Interviewer: The starting design is an antibody Fv: VH: QVQLVQSGAEVKKPGASVKVSCKASGYTFDDELIHWVRQAPGQGLEWMGYILLEDGRTKYNEKFKGKATMTSDTSASTAYMELSSLRSDDTAVYYCARDQEEESPALLYWGQGTTVTVSS VL: DIVMTQSPSTLSASVGDRVTITCKASQSVGNYLAWYQQKPGKAPKLLISDGSKLASGVPSRFSGSGSGTEFTLTISSLQPDDFATYFCQQSGTPVYTFGQGTKLEIK

Its target is the POU-specific domain of human pituitary-specific positive transcription factor 1: MDSPEIRELEKFANEFKVRRIKLGYTQTNVGEALAAVHGSEFSQTTICRFENLQLSFKNACKLKAILSKWLEEAE

In silico complex, binder last:
């Protein structure tokens, strides 16, 4: 299904990956930083699945909001 | 406790199709990838693809596009893989497997395997 | 697709030996590398995830190391239960790939 919402999620996931790398953070670094604030369900695997579009749309959108805020604070 | 239980062995003639099932138990079958892995007799493991059960999105190994079709029934906690236009070289054991959610993308949970034999 | 190449393809060893199996990736997979053990007629069993994390219930004589393109699985003192086939597998991309396997046989 090609919805505008899915395309926006894909765009953000690609942008997040680029900006994470430019800031020098591994997926492990981000997962551990989020676990410290949001709980142990956040891990390097969570970030990997987000960037690879391997989360359900609902869960990806929830994570997008968290990652957008994290990225704003890290920059 | 997570278990993946697969459908029983199948013997088919060339040109037929087969649908293998993989039923998850022990937990809600939500935001998870179910992978399919093939092992031909005496051979190694081949990753065939996965299905994201909540929304039905799939990723296929190019080798198996057109051969395999992955579907799911979320209400039954069951993933399916259909193999079409069977040939003798489709004879193999077919496994379903699931990753470790937030822990790792490694495949922790495996079904018992379904033997598909294609012979004339 | 990332090609995973294991060496050796077959290894003969005795109980008590230290055994090392290597896995090379055609391009970096970060630490997204798993090792599996498989016995005849059985499903694979996860031994190591993320290059070096021991799966629950796996004996401590198993260890994994490496990152990027080169990884090793080590069994520090081989036991009778360890004669099996071992596979590496990368999961750093949406397309997963297995190594061709290493059969560990009794001398």
């Amino acid at each position: 299904m090609d919805s505008p919402e899915i395309r926006e999620l894909e765009k953000f996931a690609n942008e997040f990956k680029v900006r994470r790398i430019k800031l020098g953070y591994t997926q492990t670094n981000v997962g551990e930083a989020l676990a410290a604030v949001h709980g142990s369900e956040f891990s390097q695997t969570t970030i990997c699945r987000f960037e690879n579009l391997q989360l359900s749309f609902k869960n990806a959108c929830k994570l997008k909001a968290i990652l957008s805020k994290w990225l704003e604070e890290a920059e | 406790q997570v278990q993946l239980v697969q459908s029983g062995a199948e013997v088919k003639k060339p040109g037929a199709s087969v649908k293998v099932s993989c039923k998850a138990s022990g937990y809600t079958f939500d935001d998870e990838l179910i992978h399919w892995v093939r092992q031909a007799p005496g051979q190694g493991l081949e990753w065939m693809g996965y299905i994201l059960l909540e929304d039905g999105r799939t990723k296929y190994n190019e080798k198996f596009k057109g051969k395999a079709t992955m579907t799911s029934d979320t209400s039954a906690s069951t993933a399916y893989m259909e193999l079409s236009s069977l040939r003798s070289d489709d004879t193999a054991v077919y496994y379903c497997a699931r990753d470790q959610e937030e822990e790792s993308p490694a495949l922790l949970y495996w079904g018992q395997g379904t033997t598909v034999t294609v012979s004339s | 697709d990332i090609v995973m190449t294991q060496s050796p393809s077959t290894l003969s060893a005795s109980v008590g030996d230290r055994v090392t199996i290597t896995c090379k990736a055609s391009q970096s997979v970060g630490n997204y590398l798993a090792w599996y053990q498989q016995k005849p007629g059985k499903a694979p069993k996860l031994l190591i995830s993320d290059g070096s994390k021991l799966a629950s219930g796996v004996p401590s004589r198993f260890s994994g190391s490496g990152s990027g393109t080169e990884f090793t699985l080590t069994i520090s003192s081989l036991q009778p239960d360890d004669f099996a086939t071992y596979f590496c597998q990368q999961s750093g991309t949406p397309v997963y790939t297995f190594g061709q396997g290493t059969k560990l046989e009794i001398k």

How does it sit?

Designer: With each chain numbered sequentially, the heavy chain lies along the target's L53 to S56 loop, and heavy D99 forms a salt bridge with target R49. The light chain meets target Q27, Q44, C48 and N52, all in helices. Every structure and binding effect here is a computed estimate awaiting experimental confirmation.

Interviewer: The first step combines heavy D31Y, heavy L52W and light N31Q. Heavy D31 hydrogen-bonds to target S56 and N59, heavy L52 grazes the loop, and light N31 hydrogen-bonds to target Q44. Do these swaps make a better binder?

Designer: No, it's predicted to be no different, so the baseline stays. The tryptophan packs against target Q54, L55 and S56, but those hydrogen bonds disappear. Gains and losses may cancel.

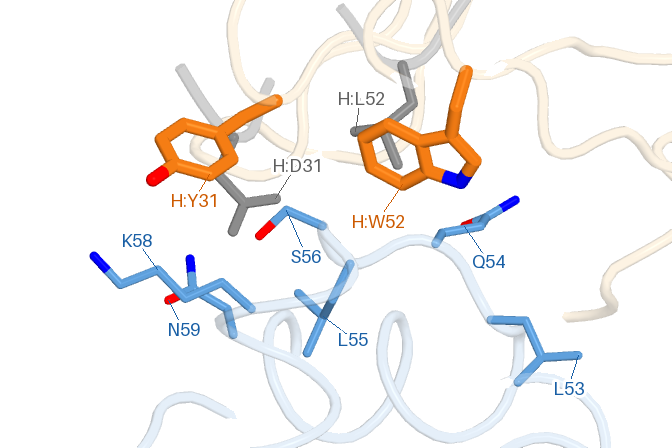
Heavy L52W and D31Y beside target L53 to S56 and N59, with old side chains gray, new ones orange and target residues blue. In every panel, a dashed line is a polar contact in that particular model; the discussion ignores those that don't recur across predictions.

Interviewer: Light D50 only brushes target Q44. How does light D50H rank against the baseline?

Designer: They look equivalent in the prediction, so it isn't kept. Histidine merely skims target Q44 and T45, probably too peripheral to matter.

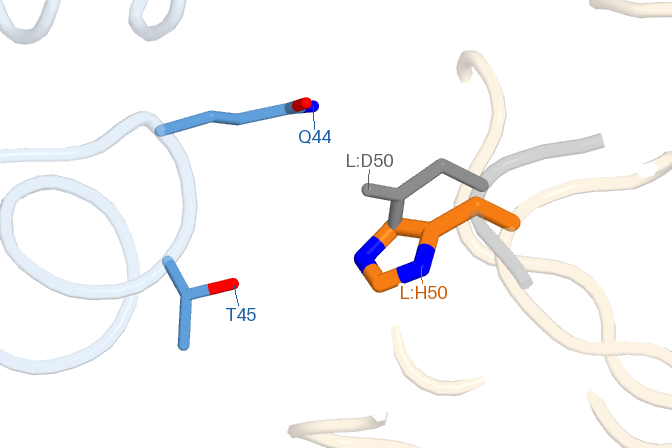
Light D50H with target Q44 and T45.

Interviewer: Heavy E101 hardly reaches target T45 and R49. Should I worry about heavy E101W?

Designer: No, it's expected to enhance binding slightly, and it joins the baseline. Tryptophan rests against target R49 and L55, where its broad ring likely covers the leucine and the arginine's hydrocarbon stem.

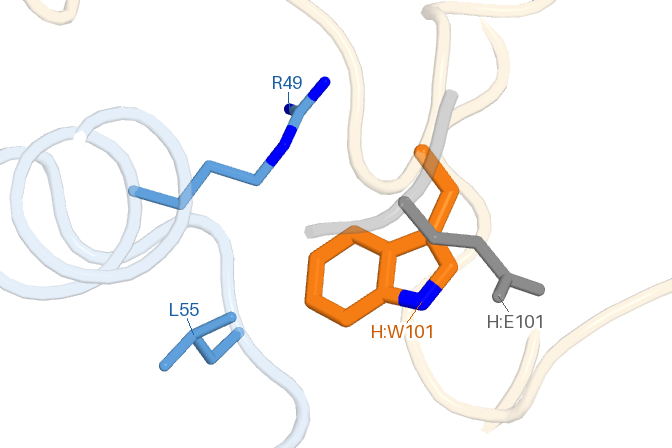
Heavy E101W with target R49 and L55.

Interviewer: Heavy L52 now lies against target L55 and S56. Does heavy L52F improve things?

Designer: No, predicted binding is about the same, and leucine stays. Phenylalanine contacts target Q54 and L55, apparently trading one patch for another.

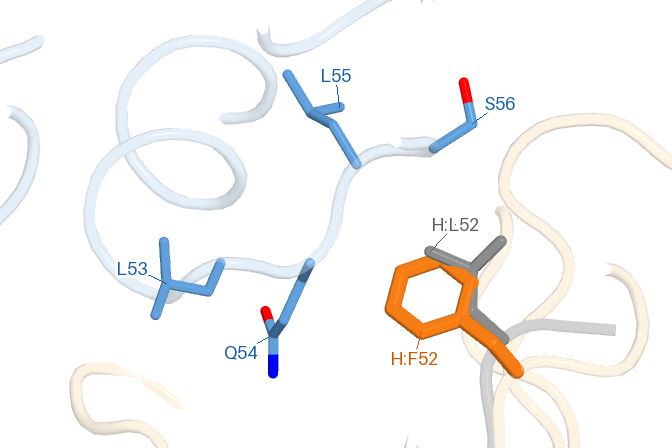
Heavy L52F along target L53 to S56.

Interviewer: Heavy Y50 leans on target Q54. Which binds more strongly, heavy Y50H or the baseline?

Designer: Neither, by the computed ranking, so tyrosine remains. The smaller histidine scarcely reaches target Q54, suggesting that this particular contact contributes little.

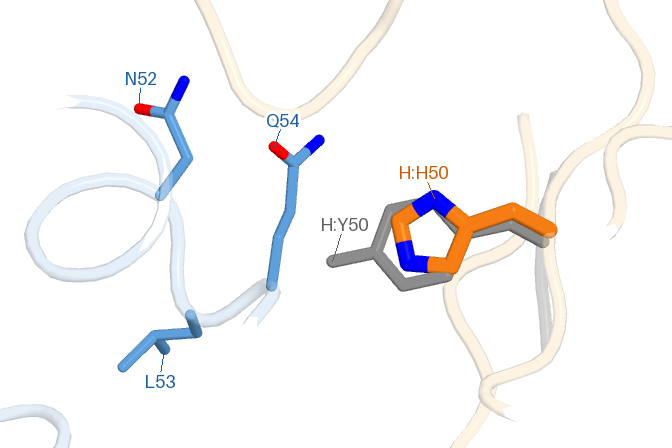
Heavy Y50H near target N52, L53 and Q54.

Interviewer: Heavy R57 touches target I6 and hydrogen-bonds to the backbone of target L53 and L55. Could heavy R57Y wreck binding?

Designer: Yes, binding is predicted to worsen greatly, and the swap is dropped. No reliable pose emerges. Tyrosine probably cannot replace arginine's long reach and multiple donors to backbone carbonyls.

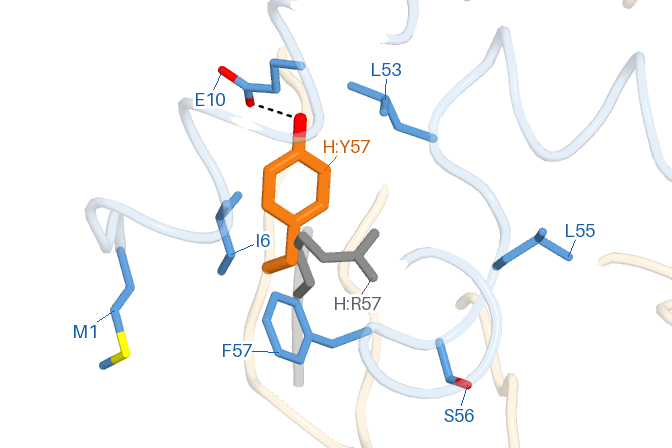
Heavy R57Y with target I6, L53, L55 and their neighbours.

Interviewer: Heavy L52 contacts target L55 and S56, and heavy D99 pairs with target R49. Light Y32 hydrogen-bonds to target Q27 and covers Q44 and C48. Do heavy L52T, heavy D99W and light Y32H help?

Designer: No, the predicted binder is far worse, with no dependable placement, so none is kept. Losing the salt bridge could be costly, but the three effects can't be separated.

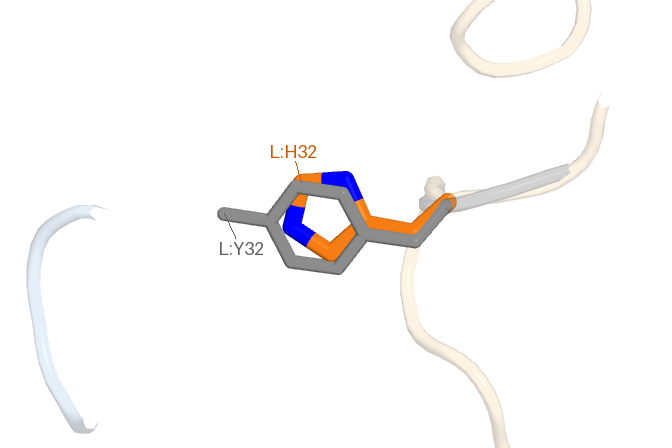
Light Y32H, with the old binder overlaid on the new pose and no target residue close enough to draw.

Interviewer: Heavy L33 sits against target Q54, which light Y96 grazes, while heavy D30 skims target S56 and N59. Rank heavy D30T, heavy L33Y and light Y96S against the baseline.

Designer: The baseline is predicted to bind far more strongly, and stands. The variant's pose is uncertain. Tyrosine might crowd target Q54, though either other swap could be responsible.

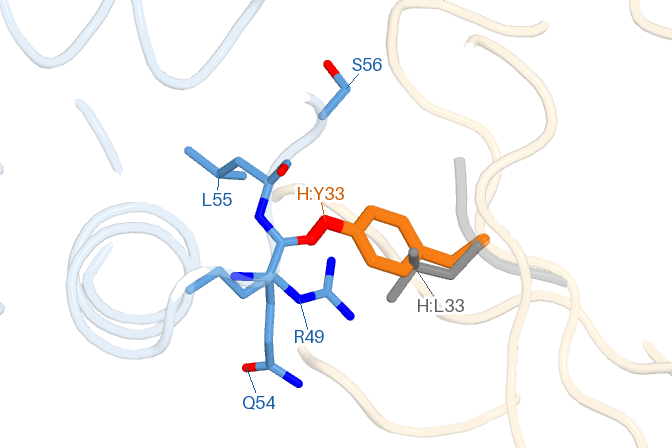
Heavy L33Y near target R49 and Q54 to S56, with the old binder overlaid on the new pose.

Interviewer: Are heavy D30Q, Y50N and P105Q together a concern? The aspartate skims target S56 and N59, the tyrosine meets Q54, and the proline brushes T45 and R49.

Designer: Yes, computed binding falls sharply, so they're discarded. Without a trustworthy pose, the contacts can't explain why.

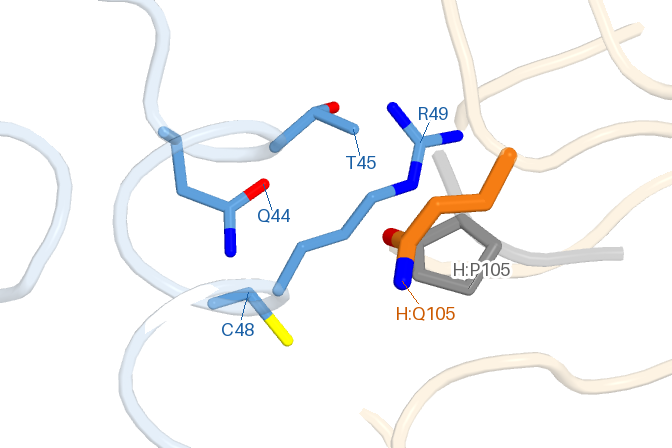
Heavy P105Q with target Q44, T45, C48 and R49.

Interviewer: Light P94 rests on target N52. Does light P94T make a better binder?

Designer: No, a worse one in the prediction, so the baseline holds. Its placement is unresolved, but a branched, polar side chain may fit this spot poorly.

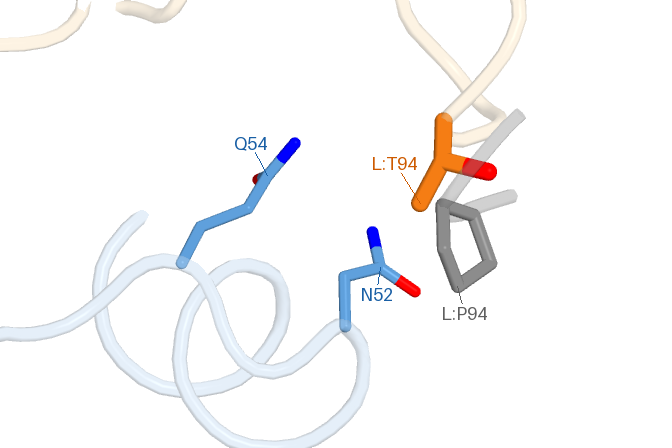
Light P94T beside target N52 and Q54.

Interviewer: How do heavy L33I, heavy E102P and light P94A compare with the baseline? The leucine contacts target Q54, the glutamate grazes S43 and T46, and the proline meets N52.

Designer: The baseline is modelled as much stronger and stays. The variant has no convincing pose. The new proline might distort the third heavy loop, but no swap is isolated.

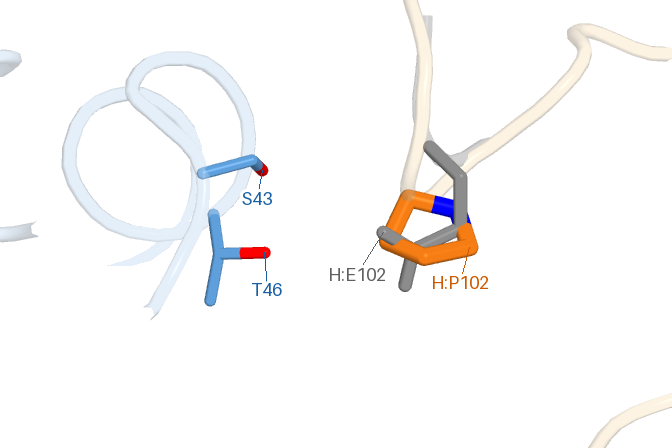
Heavy E102P near target S43 and T46.

Interviewer: Heavy R57F replaces the arginine that touches target I6 and holds the loop backbone. Should I be nervous?

Designer: Yes, a large loss of binding is predicted, so arginine stays. The pose is doubtful, and phenylalanine's ring cannot donate those hydrogen bonds. Both aromatic results suggest that arginine's backbone grip matters.

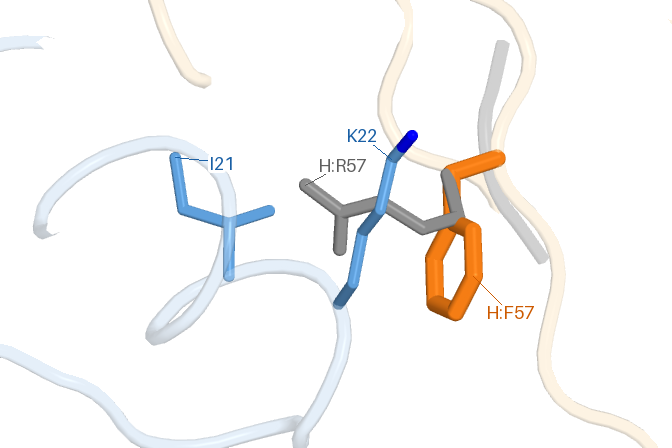
Heavy R57F near target I21 and K22, with the old binder overlaid on the new pose.

Interviewer: Heavy Q100 brushes target R49, heavy W101 covers target R49 and L55, and light A55 has no lasting contact. Do heavy Q100E, heavy W101G and light A55Q improve binding?

Designer: No, it's predicted to weaken, and they're set aside. No clear pose forms. Removing the tryptophan's packing is a plausible cause, given its earlier benefit, though the others may contribute.

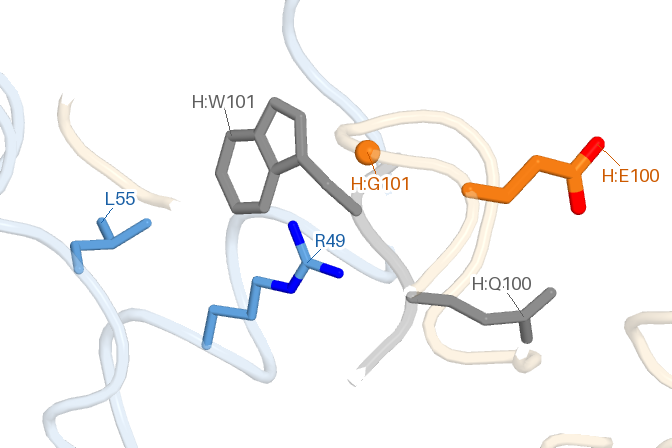
Heavy W101G and Q100E with target R49 and L55.

Interviewer: Heavy D55 hydrogen-bonds to the backbone of target F57. Which is stronger, heavy D55E or the baseline?

Designer: The variant is predicted to be slightly stronger and becomes the baseline. Glutamate keeps that bond and adds packing against target S56 and F57, probably through its extra methylene.

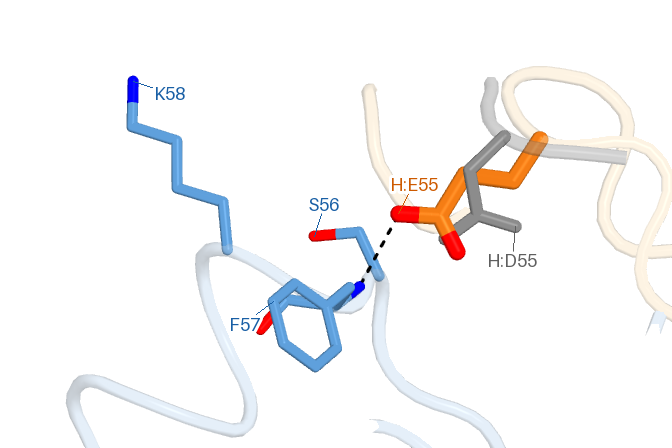
Heavy D55E beside target S56, F57 and K58.

Interviewer: Here heavy L52 contacts target S56, heavy P105 grazes target T45 and R49, and light P94 meets target N52. Might heavy L52F, heavy P105L and light P94A damage binding?

Designer: No, they're expected to enhance it greatly, and all carry forward. Phenylalanine lies against target Q54 and L55, leucine packs against T45, C48 and R49, and alanine retains N52. Leucine may fill spare room along the helix, and heavy L52F alone made little difference earlier, but the credit belongs to the combination.

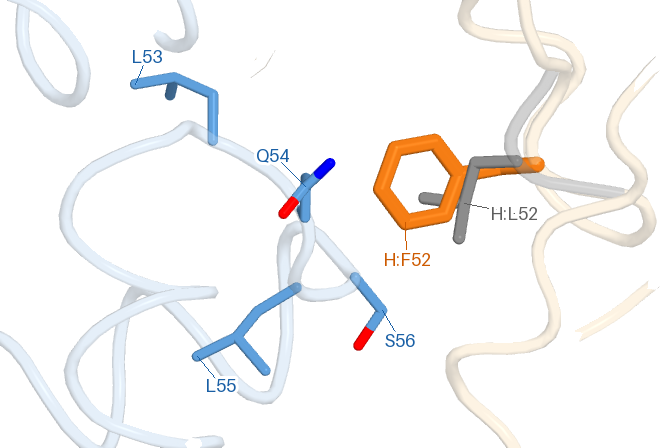
Heavy L52F with target L53, Q54, L55 and S56.

Interviewer: Heavy E102 now hydrogen-bonds to target T46, while light G30 and G51 make no consistent contact. Do heavy E102S, light G30S and light G51A make a better binder?

Designer: No, predicted binding is about level, so they aren't adopted. Heavy S102 makes a backbone hydrogen bond to target S43 instead, perhaps an even exchange. Neither light swap gains a steady contact.

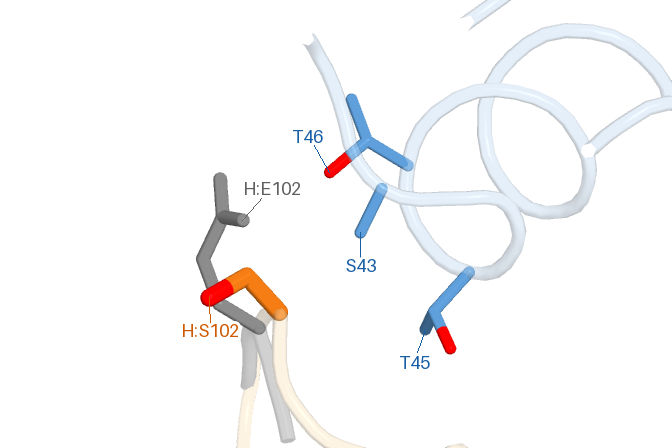
Heavy E102S near target S43, T45 and T46.

Interviewer: Which design is best overall?

Designer: The one carrying heavy L52F, D55E, E101W and P105L with light P94A. It's predicted to bind far better than the start, with moderate confidence in the interface: VH: QVQLVQSGAEVKKPGASVKVSCKASGYTFDDELIHWVRQAPGQGLEWMGYIFLEEGRTKYNEKFKGKATMTSDTSASTAYMELSSLRSDDTAVYYCARDQWEESLALLYWGQGTTVTVSS VL: DIVMTQSPSTLSASVGDRVTITCKASQSVGNYLAWYQQKPGKAPKLLISDGSKLASGVPSRFSGSGSGTEFTLTISSLQPDDFATYFCQQSGTAVYTFGQGTKLEIK

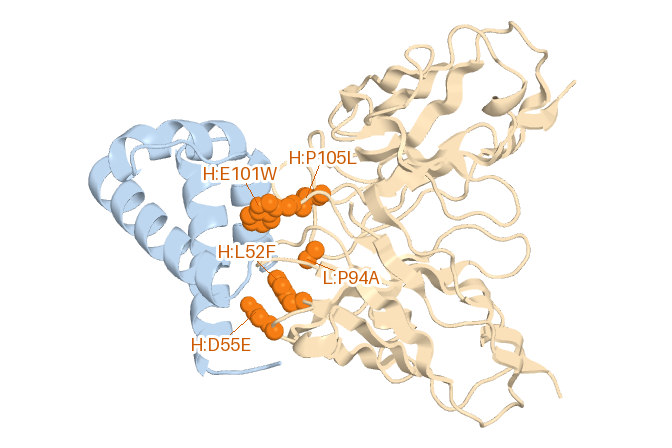
The whole final complex, with the target pale blue, the binder pale orange and changed side chains as orange spheres.

Interviewer: So what does this target want from a binder?

Designer: The predictions favor polar anchors surrounded by close packing. Along the target's loop, keep arginine at heavy 57 for backbone hydrogen bonds, with glutamate slightly preferred at heavy 55. Around target R49, they favor tryptophan at heavy 101 beside the heavy D99 salt bridge. Leucine at heavy 105, phenylalanine at heavy 52 and alanine at light 94 are favored as a set.

Heavy D31 and light Y32 supply further hydrogen bonds, and heavy L33 packs against target Q54, though none is examined alone. Avoid aromatics at heavy 57 and threonine at light 94. Be cautious about replacing heavy L33, D99, W101 or light Y32, since every combination that does so is predicted to bind worse.